The target was an SCO family protein from Actinomycetes.

Target sequence: MDEALPARIAHLPLVDQDGHPTDLAAFHGKALMISDTMTLCQETCPLDTANLVQTARDLDADGLGAKVEFLTVTIDLVRDTSAQLSAYRGLYRPAPSNWAALTGSASAVSALWKYLGVYIQKVAEGTPASVNWRTGQVLTYDLDHSDEVFFLDASGVERFLIEGMGHIAAGTTVPKTMASYLDAQGLANLRAPASDGWTVPQGLDVLSWLLQRPIPQAGTS

Starting minibinder sequence: MPDFSLKFKARLKGEIYEVEVSITDDGVLVLLDDGSEYEMKYDEDREEFRFNDNYVRARREGDYEVLDIKLNGQRIEIQIYPDKLIIRYLD

Predicted structure:
């Protein structure tokens, strides 16, 4: 595929964790690594975000951090407000400066996910219902969604897609604030040997291919 | 009966399709969720399965399998692991 994102997709109005308007076109000139997330998922999404954040940190350590913008875009528009996203970033201190957590209007974010092919479905909340870890409100529904990571080059062309959840590789350091956020299933996922899904070395493999640069922490996955 | 089958999503000419690739002793069959079907036969000179300008090649790359695919003018490399796929758009 040799075409950049359509202008209507690149200019969809989004909002970052600080309430600042933005869009995907604002990051032109940088490669993009885009992951779908929801802050109220305490079992898988925090691990995906931990992998993305560590990927960003490893890239910074190699002097390549300015070449990539890392984006977590919510699938949960009603509940993942800018304030919620800001608190979520607090689980990953210090947050990389090239990571933005994004939301937007229901129509804008839905158009983005439809274009990228991310499946999202409202489902019943489990029993007992969870609460919003920030506000204490009881949750009335959950969201089922596909797990993909999209990689766009500096011209906005889709170059890579990883289908699969992020898994923490053995020996990866996880911030204590993130680990204390996980529910029982999230803790089980963290403690299981990391042999499934994508890992930080694999994300770096993709970025190495995308940037045409060697990355020391990359694997051969 | 396919010896191997893989489903993945890919963008072809601007649209997302669910793609199924089945490899059998007789050839390769590619199905799109819009009903399109590509029955590919082995081309010895190119060492790949082909139907018109579309093709599939398979190879082993160390710890993973690779499908090198061209469909509707889009080249795709799929790296296949037990529990994940990495899909690369070429061109």
């Amino acid at each position: 595929m040799d075409e950049a994102l359509p202008a209507r997709i690149a200019h969809l109005p989004l909002v970052d964790q600080d309430g600042h308007p933005t869009d995907l076109a604002a990051f032109h000139g940088k490669a993009l690594m885009i992951s779908d997330t929801m802050t109220l998922c305490q079992e898988t999404c925090p691990l995906d975000t931990a992998n993305l954040v560590q990927t960003a940190r490893d890239l910074d350590a190699d002097g390549l951090g300015a070449k990539v913008e890392f984006l977590t875009v919510t699938i949960d528009l009603v509940r993942d407000t800018s304030a919620q996203l800001s608190a979520y970033r607090g689980l990953y201190r210090p947050a990389p400066s090239n990571w933005a957590a994004l939301t937007g209007s229901a129509s804008a974010v839905s158009a983005l996910w439809k274009y990228l092919g991310v499946y999202i479905q409202k489902v019943a909340e489990g029993t007992p219902a969870s609460v919003n870890w920030r506000t204490g409100q009881v949750l009335t529904y959950d969201l089922d969604h596909s797990d993909e990571v999209f990689f766009l080059d500096a011209s906005g062309v889709e170059r890579f897609l990883i289908e699969g959840m992020g898994h923490i590789a053995a020996g990866t350091t996880v911030p204590k604030t993130m680990a204390s956020y996980l529910d029982a299933q999230g803790l089980a996922n963290l403690r299981a040997p990391a042999s499934d899904g994508w890992t930080v070395p694999q994300g770096l493999d993709v970025l190495s291919w995308l940037l045409q640069r060697p990355i020391p922490q990359a694997g051969t996955s | 009966m396919p010896d191997f089958s893989l489903k993945f999503k890919a963008r072809l000419k601007g649209e997302i399709y669910e793609v199924e690739v089945s490899i059998t002793d007789d050839g390769v069959l590619v199905l799109l969720d819009d009903g399109s079907e590509y029955e590919m036969k082995y081309d010895e000179d190119r060492e790949e399965f082909r139907f018109n300008d579309n093709y599939v090649r398979a190879r082993r790359e160390g710890d993973y399998e690779v499908l090198d695919i061209k469909l509707n003018g889009q080249r795709i490399e799929i790296q296949i692991y037990p529990d994940k796929l990495i899909i690369r758009y070429l061109d």

All structures and binding outcomes described here were predicted by computation, and none was measured.

In round 1, binding to the target after mutation of Y to L at binder position 81 was predicted to be reduced. Both side chains, on strand 8, only grazed the target's Q202, so the contacts did not explain the loss. The starting design remained the parent sequence, the best design so far and the basis for the next round.

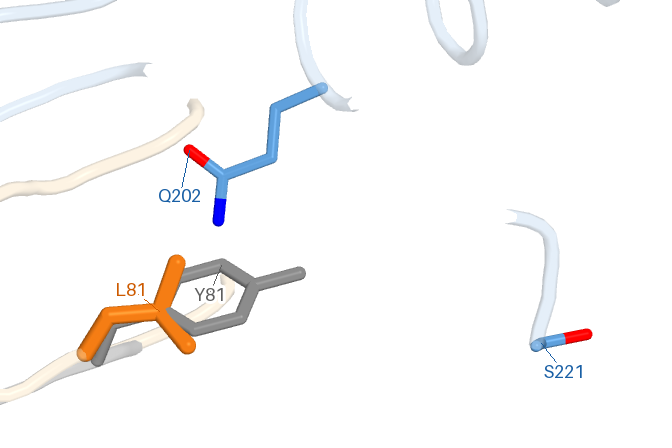
Y to L at position 81, with the old side chain in gray, the new one in orange and target residues Q202 and S221 in blue. Only one of the repeated predictions is pictured each time, with dashes for its possible hydrogen bonds; a bond that most other predictions lack is treated as absent in the text.

For I to L at position 86 together with D to N at position 91, in round 2, the model expected binding to rise. On strand 9, leucine lay against the target's hydrophobic I162 and V206, as isoleucine had. Loop residue 91 stayed in marginal contact with the target's M1, D2 and R159. Leucine may have fitted better, or removing a negative charge near D2 may have helped, but neither mutation was tested alone. Both entered the parent sequence.

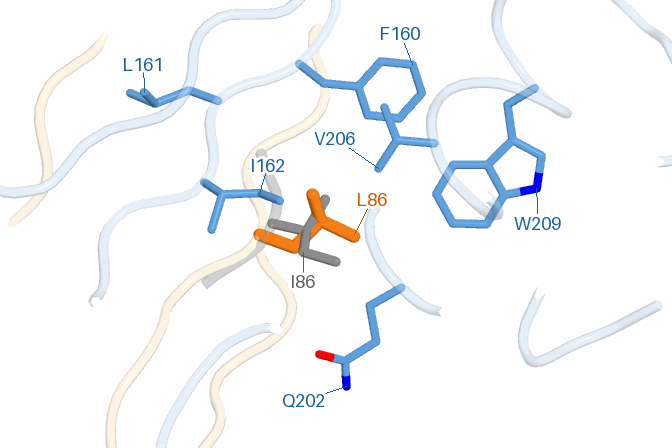
I to L at position 86, shown with target residues including F160, I162 and V206.

Round 3 changed R to F at position 88, and predicted binding deteriorated sharply versus the parent sequence. The arginine, on strand 9, had rested against the target's F160, whereas the variant could not be placed on the target with confidence. Although two aromatic rings can pair well, this site may have needed a more flexible or polar side chain. Arginine was retained.

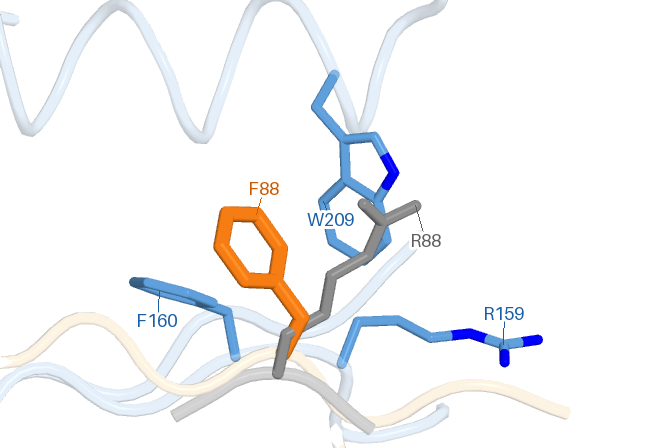
R to F at position 88, with target residues R159, F160 and W209.

The round 4 variant, K to R at position 7 with K to I at position 9, showed a large loss in predicted affinity. On strand 1, the binder's K7 had only brushed the target's E163. The binder's K9, however, had formed a salt bridge with the target's E148 and hydrogen bonds to its S146 and G117, as well as a backbone hydrogen bond to E163. No reliable complex emerged, and the pair was discarded. Losing lysine's charged amino group was the likelier cause, though the mutations were not separated.

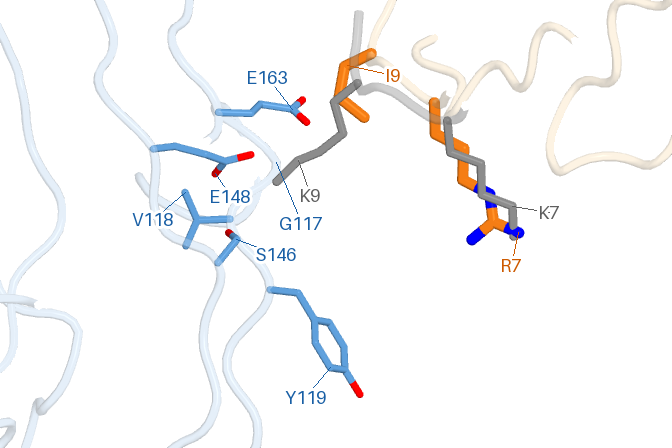
K to R at position 7 and K to I at position 9, laid onto the earlier pose with target residues including G117, S146, E148 and E163.

In round 5, binding after K to P at position 7 and L to R at position 86 was predicted to be greatly reduced. The model found no convincing bound arrangement, and the parent sequence stood. Either mutation could have been responsible: proline tends to disrupt a strand, and arginine put a charge where the binder's L86 had met the target's nonpolar I162 and V206.

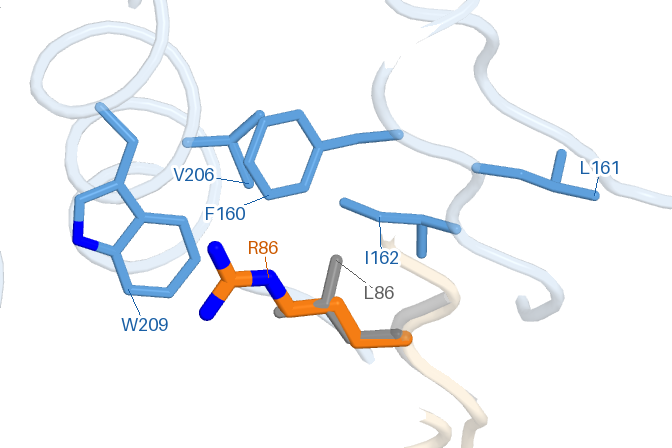
L to R at position 86, laid onto the earlier pose with target residues including F160, I162 and V206.

For K to R at position 7 with Y to Q at position 89, in round 6, the model expected binding to fall steeply. The binder's Y89, on strand 9, had lain against the target's E158 and R159 and shared a backbone hydrogen bond with R159. The variant had no dependable placement and was dropped. Glutamine could in principle keep that bond, so the missing ring may have mattered, although an effect of position 7 could not be excluded.

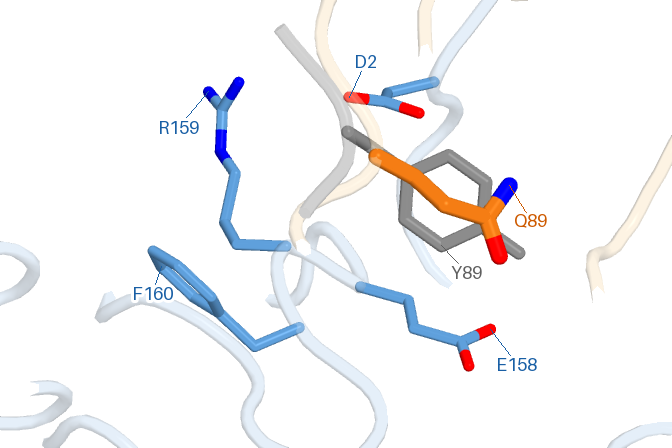
Y to Q at position 89, with target residues D2, E158, R159 and F160.

Round 7 changed A to L at position 58, and predicted binding deteriorated versus the parent sequence. Neither residue, on strand 6, made a lasting contact with the target. Elsewhere, a close approach of like charges between the binder's D83 and the target's D196 disappeared, which did not account for a loss. The larger side chain may have disturbed the binder's own fold, and alanine stayed.

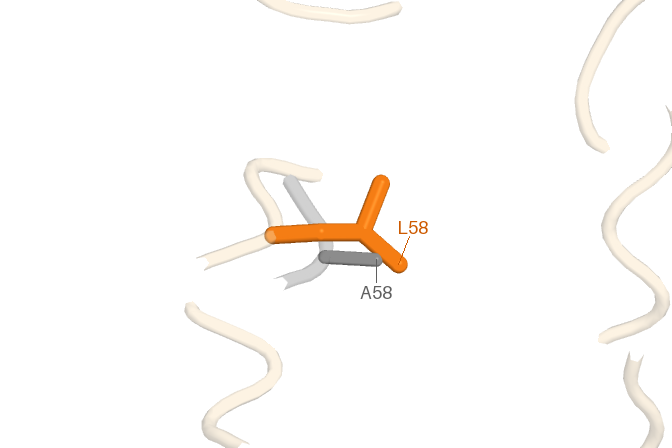
A to L at position 58, with no target residue near enough to be drawn.

The round 8 variant, L to I at position 85, showed a large loss in computed affinity. On strand 9, leucine had packed against the target's E163 and formed a backbone-to-backbone hydrogen bond with it. Isoleucine only skimmed the target's L161, I162 and E163. The binder's K84 also lost its hydrogen bond to the target's G197, and new contacts by the binder's D83 and I16 did not compensate. Branching next to the backbone may have upset the pairing of the two proteins' strands. The mutation was rejected.

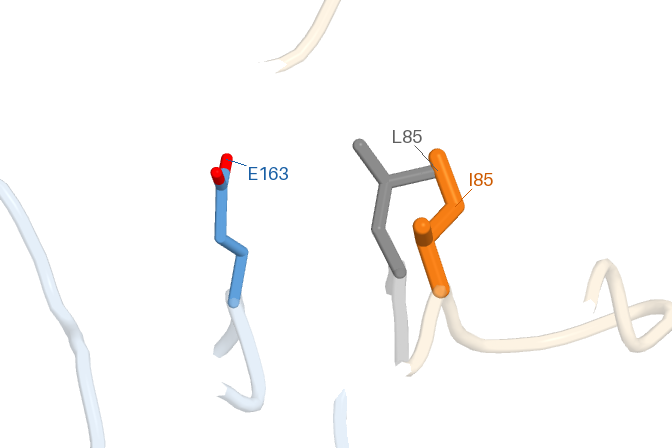
L to I at position 85, with target residue E163.

In round 9, binding after L to K at position 85 and N to W at position 91 was predicted to be much weaker. No trustworthy pose was obtained, and neither mutation was kept. Lysine might have seemed a good partner for the target's E163, but it replaced a leucine already found to be sensitive. Tryptophan also added bulk where asparagine had scarcely reached the target, so the cause remained unresolved.

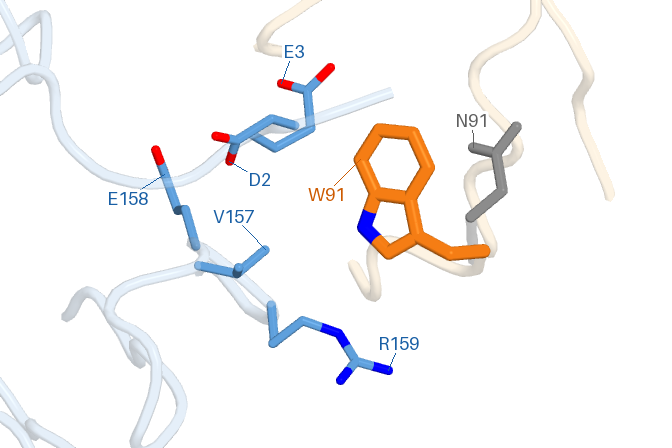
N to W at position 91, with target residues including D2, E158 and R159.

For R to L at both positions 11 and 88, in round 10, the model expected binding to fall. The binder's R11, on strand 1, had packed against the target's Y115, hydrogen-bonded to its backbone and formed a salt bridge with the target's E158. The variant adopted a different pose, with its L11 against the target's Q202 and D205, and its L88 against the target's E163 instead of F160. Losing the polar contacts of R11 may have let the binder shift, though position 88 could also have contributed. The parent sequence was unchanged.

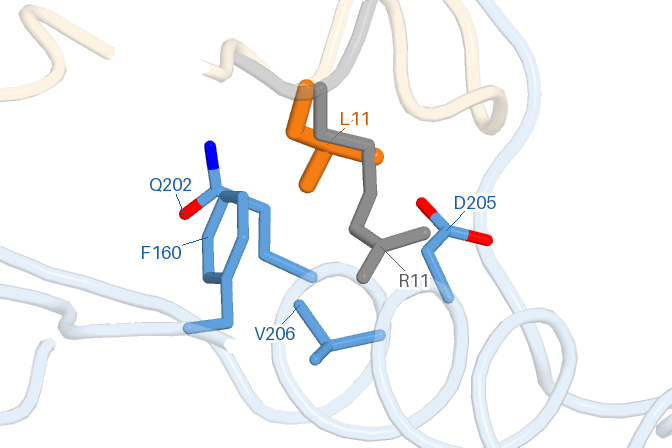
R to L at position 11, with the old binder laid onto the new pose beside target residues F160, Q202, D205 and V206.

Round 11 changed R to Q at position 88, and predicted binding improved over the parent sequence. Glutamine leaned on the target's F160 just as arginine had, so no new contact explained the gain. It kept the flexibility and polarity that phenylalanine lacked, and it may have helped by removing a positive charge near the target's R159. The mutation was carried forward.

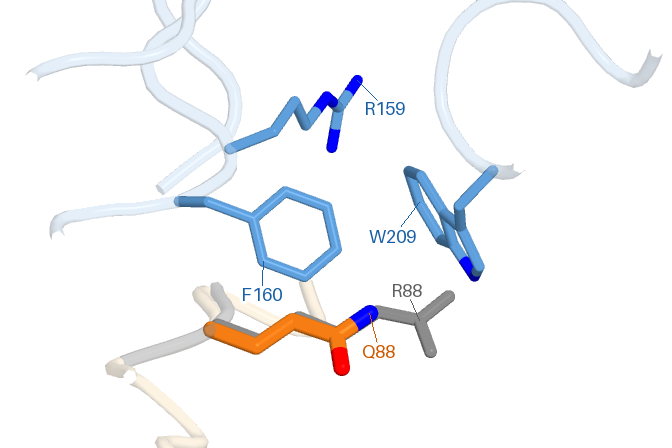
R to Q at position 88, with target residues R159, F160 and W209.

The round 12 variant, R to E at position 11 with Y to N at position 89, showed a large loss in predicted affinity. It could not be positioned reliably and was set aside. Both original residues had contacted the target's E158. Glutamate probably turned a salt bridge into a repulsion, while asparagine offered far less packing surface than tyrosine, but their separate effects were unknown.

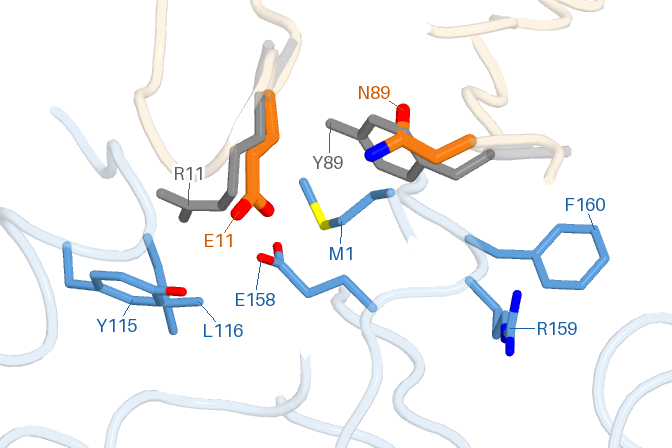
R to E at position 11 and Y to N at position 89, laid onto the earlier pose with target residues including Y115, E158 and R159.

In round 13, binding after F to D at position 51 and R to Y at position 59 was predicted to be about the same. These positions, on strands 5 and 6, had no persistent contact with the target before or after, which may explain why such large chemical changes mattered little. The parent sequence was kept.

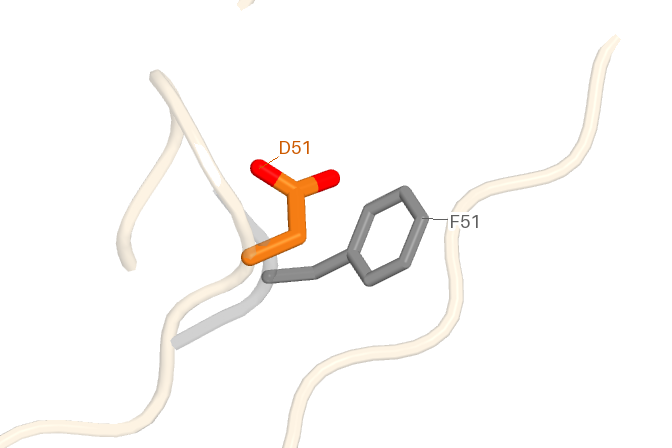
F to D at position 51, with no target residue near enough to be drawn.

For F to M at position 8 with K to E at position 84, in round 14, the model expected binding to fall sharply. The binder's F8, on strand 1, had lightly touched the target's E163. Its K84, on strand 9, had packed against the target's G197 and W198 and hydrogen-bonded to Q202 and the G197 backbone. The variant gave no credible complex and was discarded. Glutamate could not donate hydrogen bonds as lysine did and may have been repelled by the target's D196, although position 8 could have shared the blame.

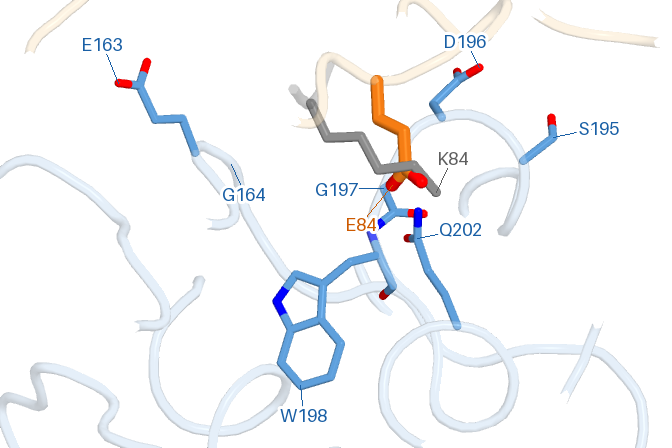
K to E at position 84, laid onto the earlier pose with target residues including D196, G197, W198 and Q202.

Round 15 changed F to Y at position 8 and Q to L at position 79, and predicted binding deteriorated greatly versus the parent sequence. The bound arrangement became uncertain, and neither mutation was adopted. The contacts offered little explanation, since the binder's F8 had hardly met the target and its Q79, on strand 8, had no stable contact in the parent sequence.

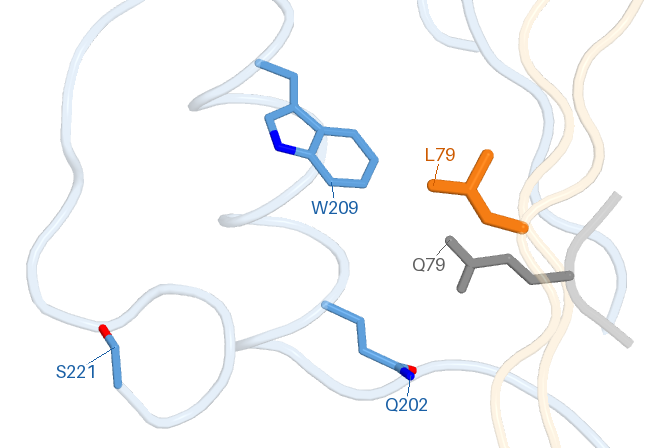
Q to L at position 79, with target residues Q202, W209 and S221.

The best design overall came from round 11 and carried I to L at position 86, R to Q at position 88 and D to N at position 91. It was predicted to bind far better than the starting design, with a confidently modelled interface.

Final sequence: MPDFSLKFKARLKGEIYEVEVSITDDGVLVLLDDGSEYEMKYDEDREEFRFNDNYVRARREGDYEVLDIKLNGQRIEIQIYPDKLLIQYLN

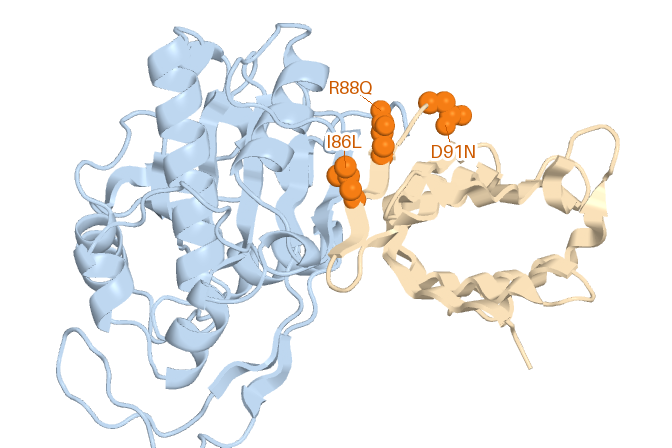
The whole final complex, with the target in pale blue, the binder in pale orange and the side chains that differ from the start as orange spheres.

The predictions favored a binder whose strand 9 paired with the target, joining the backbones of binder residues L85, I87 and Y89 to those of target residues E163, L161 and R159, respectively. Along that strand, they preferred leucine at 85, where even isoleucine was costly, and glutamine at 88 against the target's F160. The best design also had a hydrophobic leucine at 86 against the target's F160, I162 and V206, and a tyrosine ring at 89 over its E158 and R159. Around the strand, it kept three positively charged hydrogen-bond donors: K9 facing the target's G117, R11 facing its Y115 and E158, and K84 facing its G197 and Q202.

As single mutations, the predictions disfavored isoleucine at 85, phenylalanine at 88 and, less severely, leucine at 58 or 81. On the less direct evidence of paired mutations, they also argued against placing a charge at 85 or 86, removing or reversing the charges at 9, 11 and 84, losing the ring at 89, putting proline in strand 1, or replacing the binder's F8.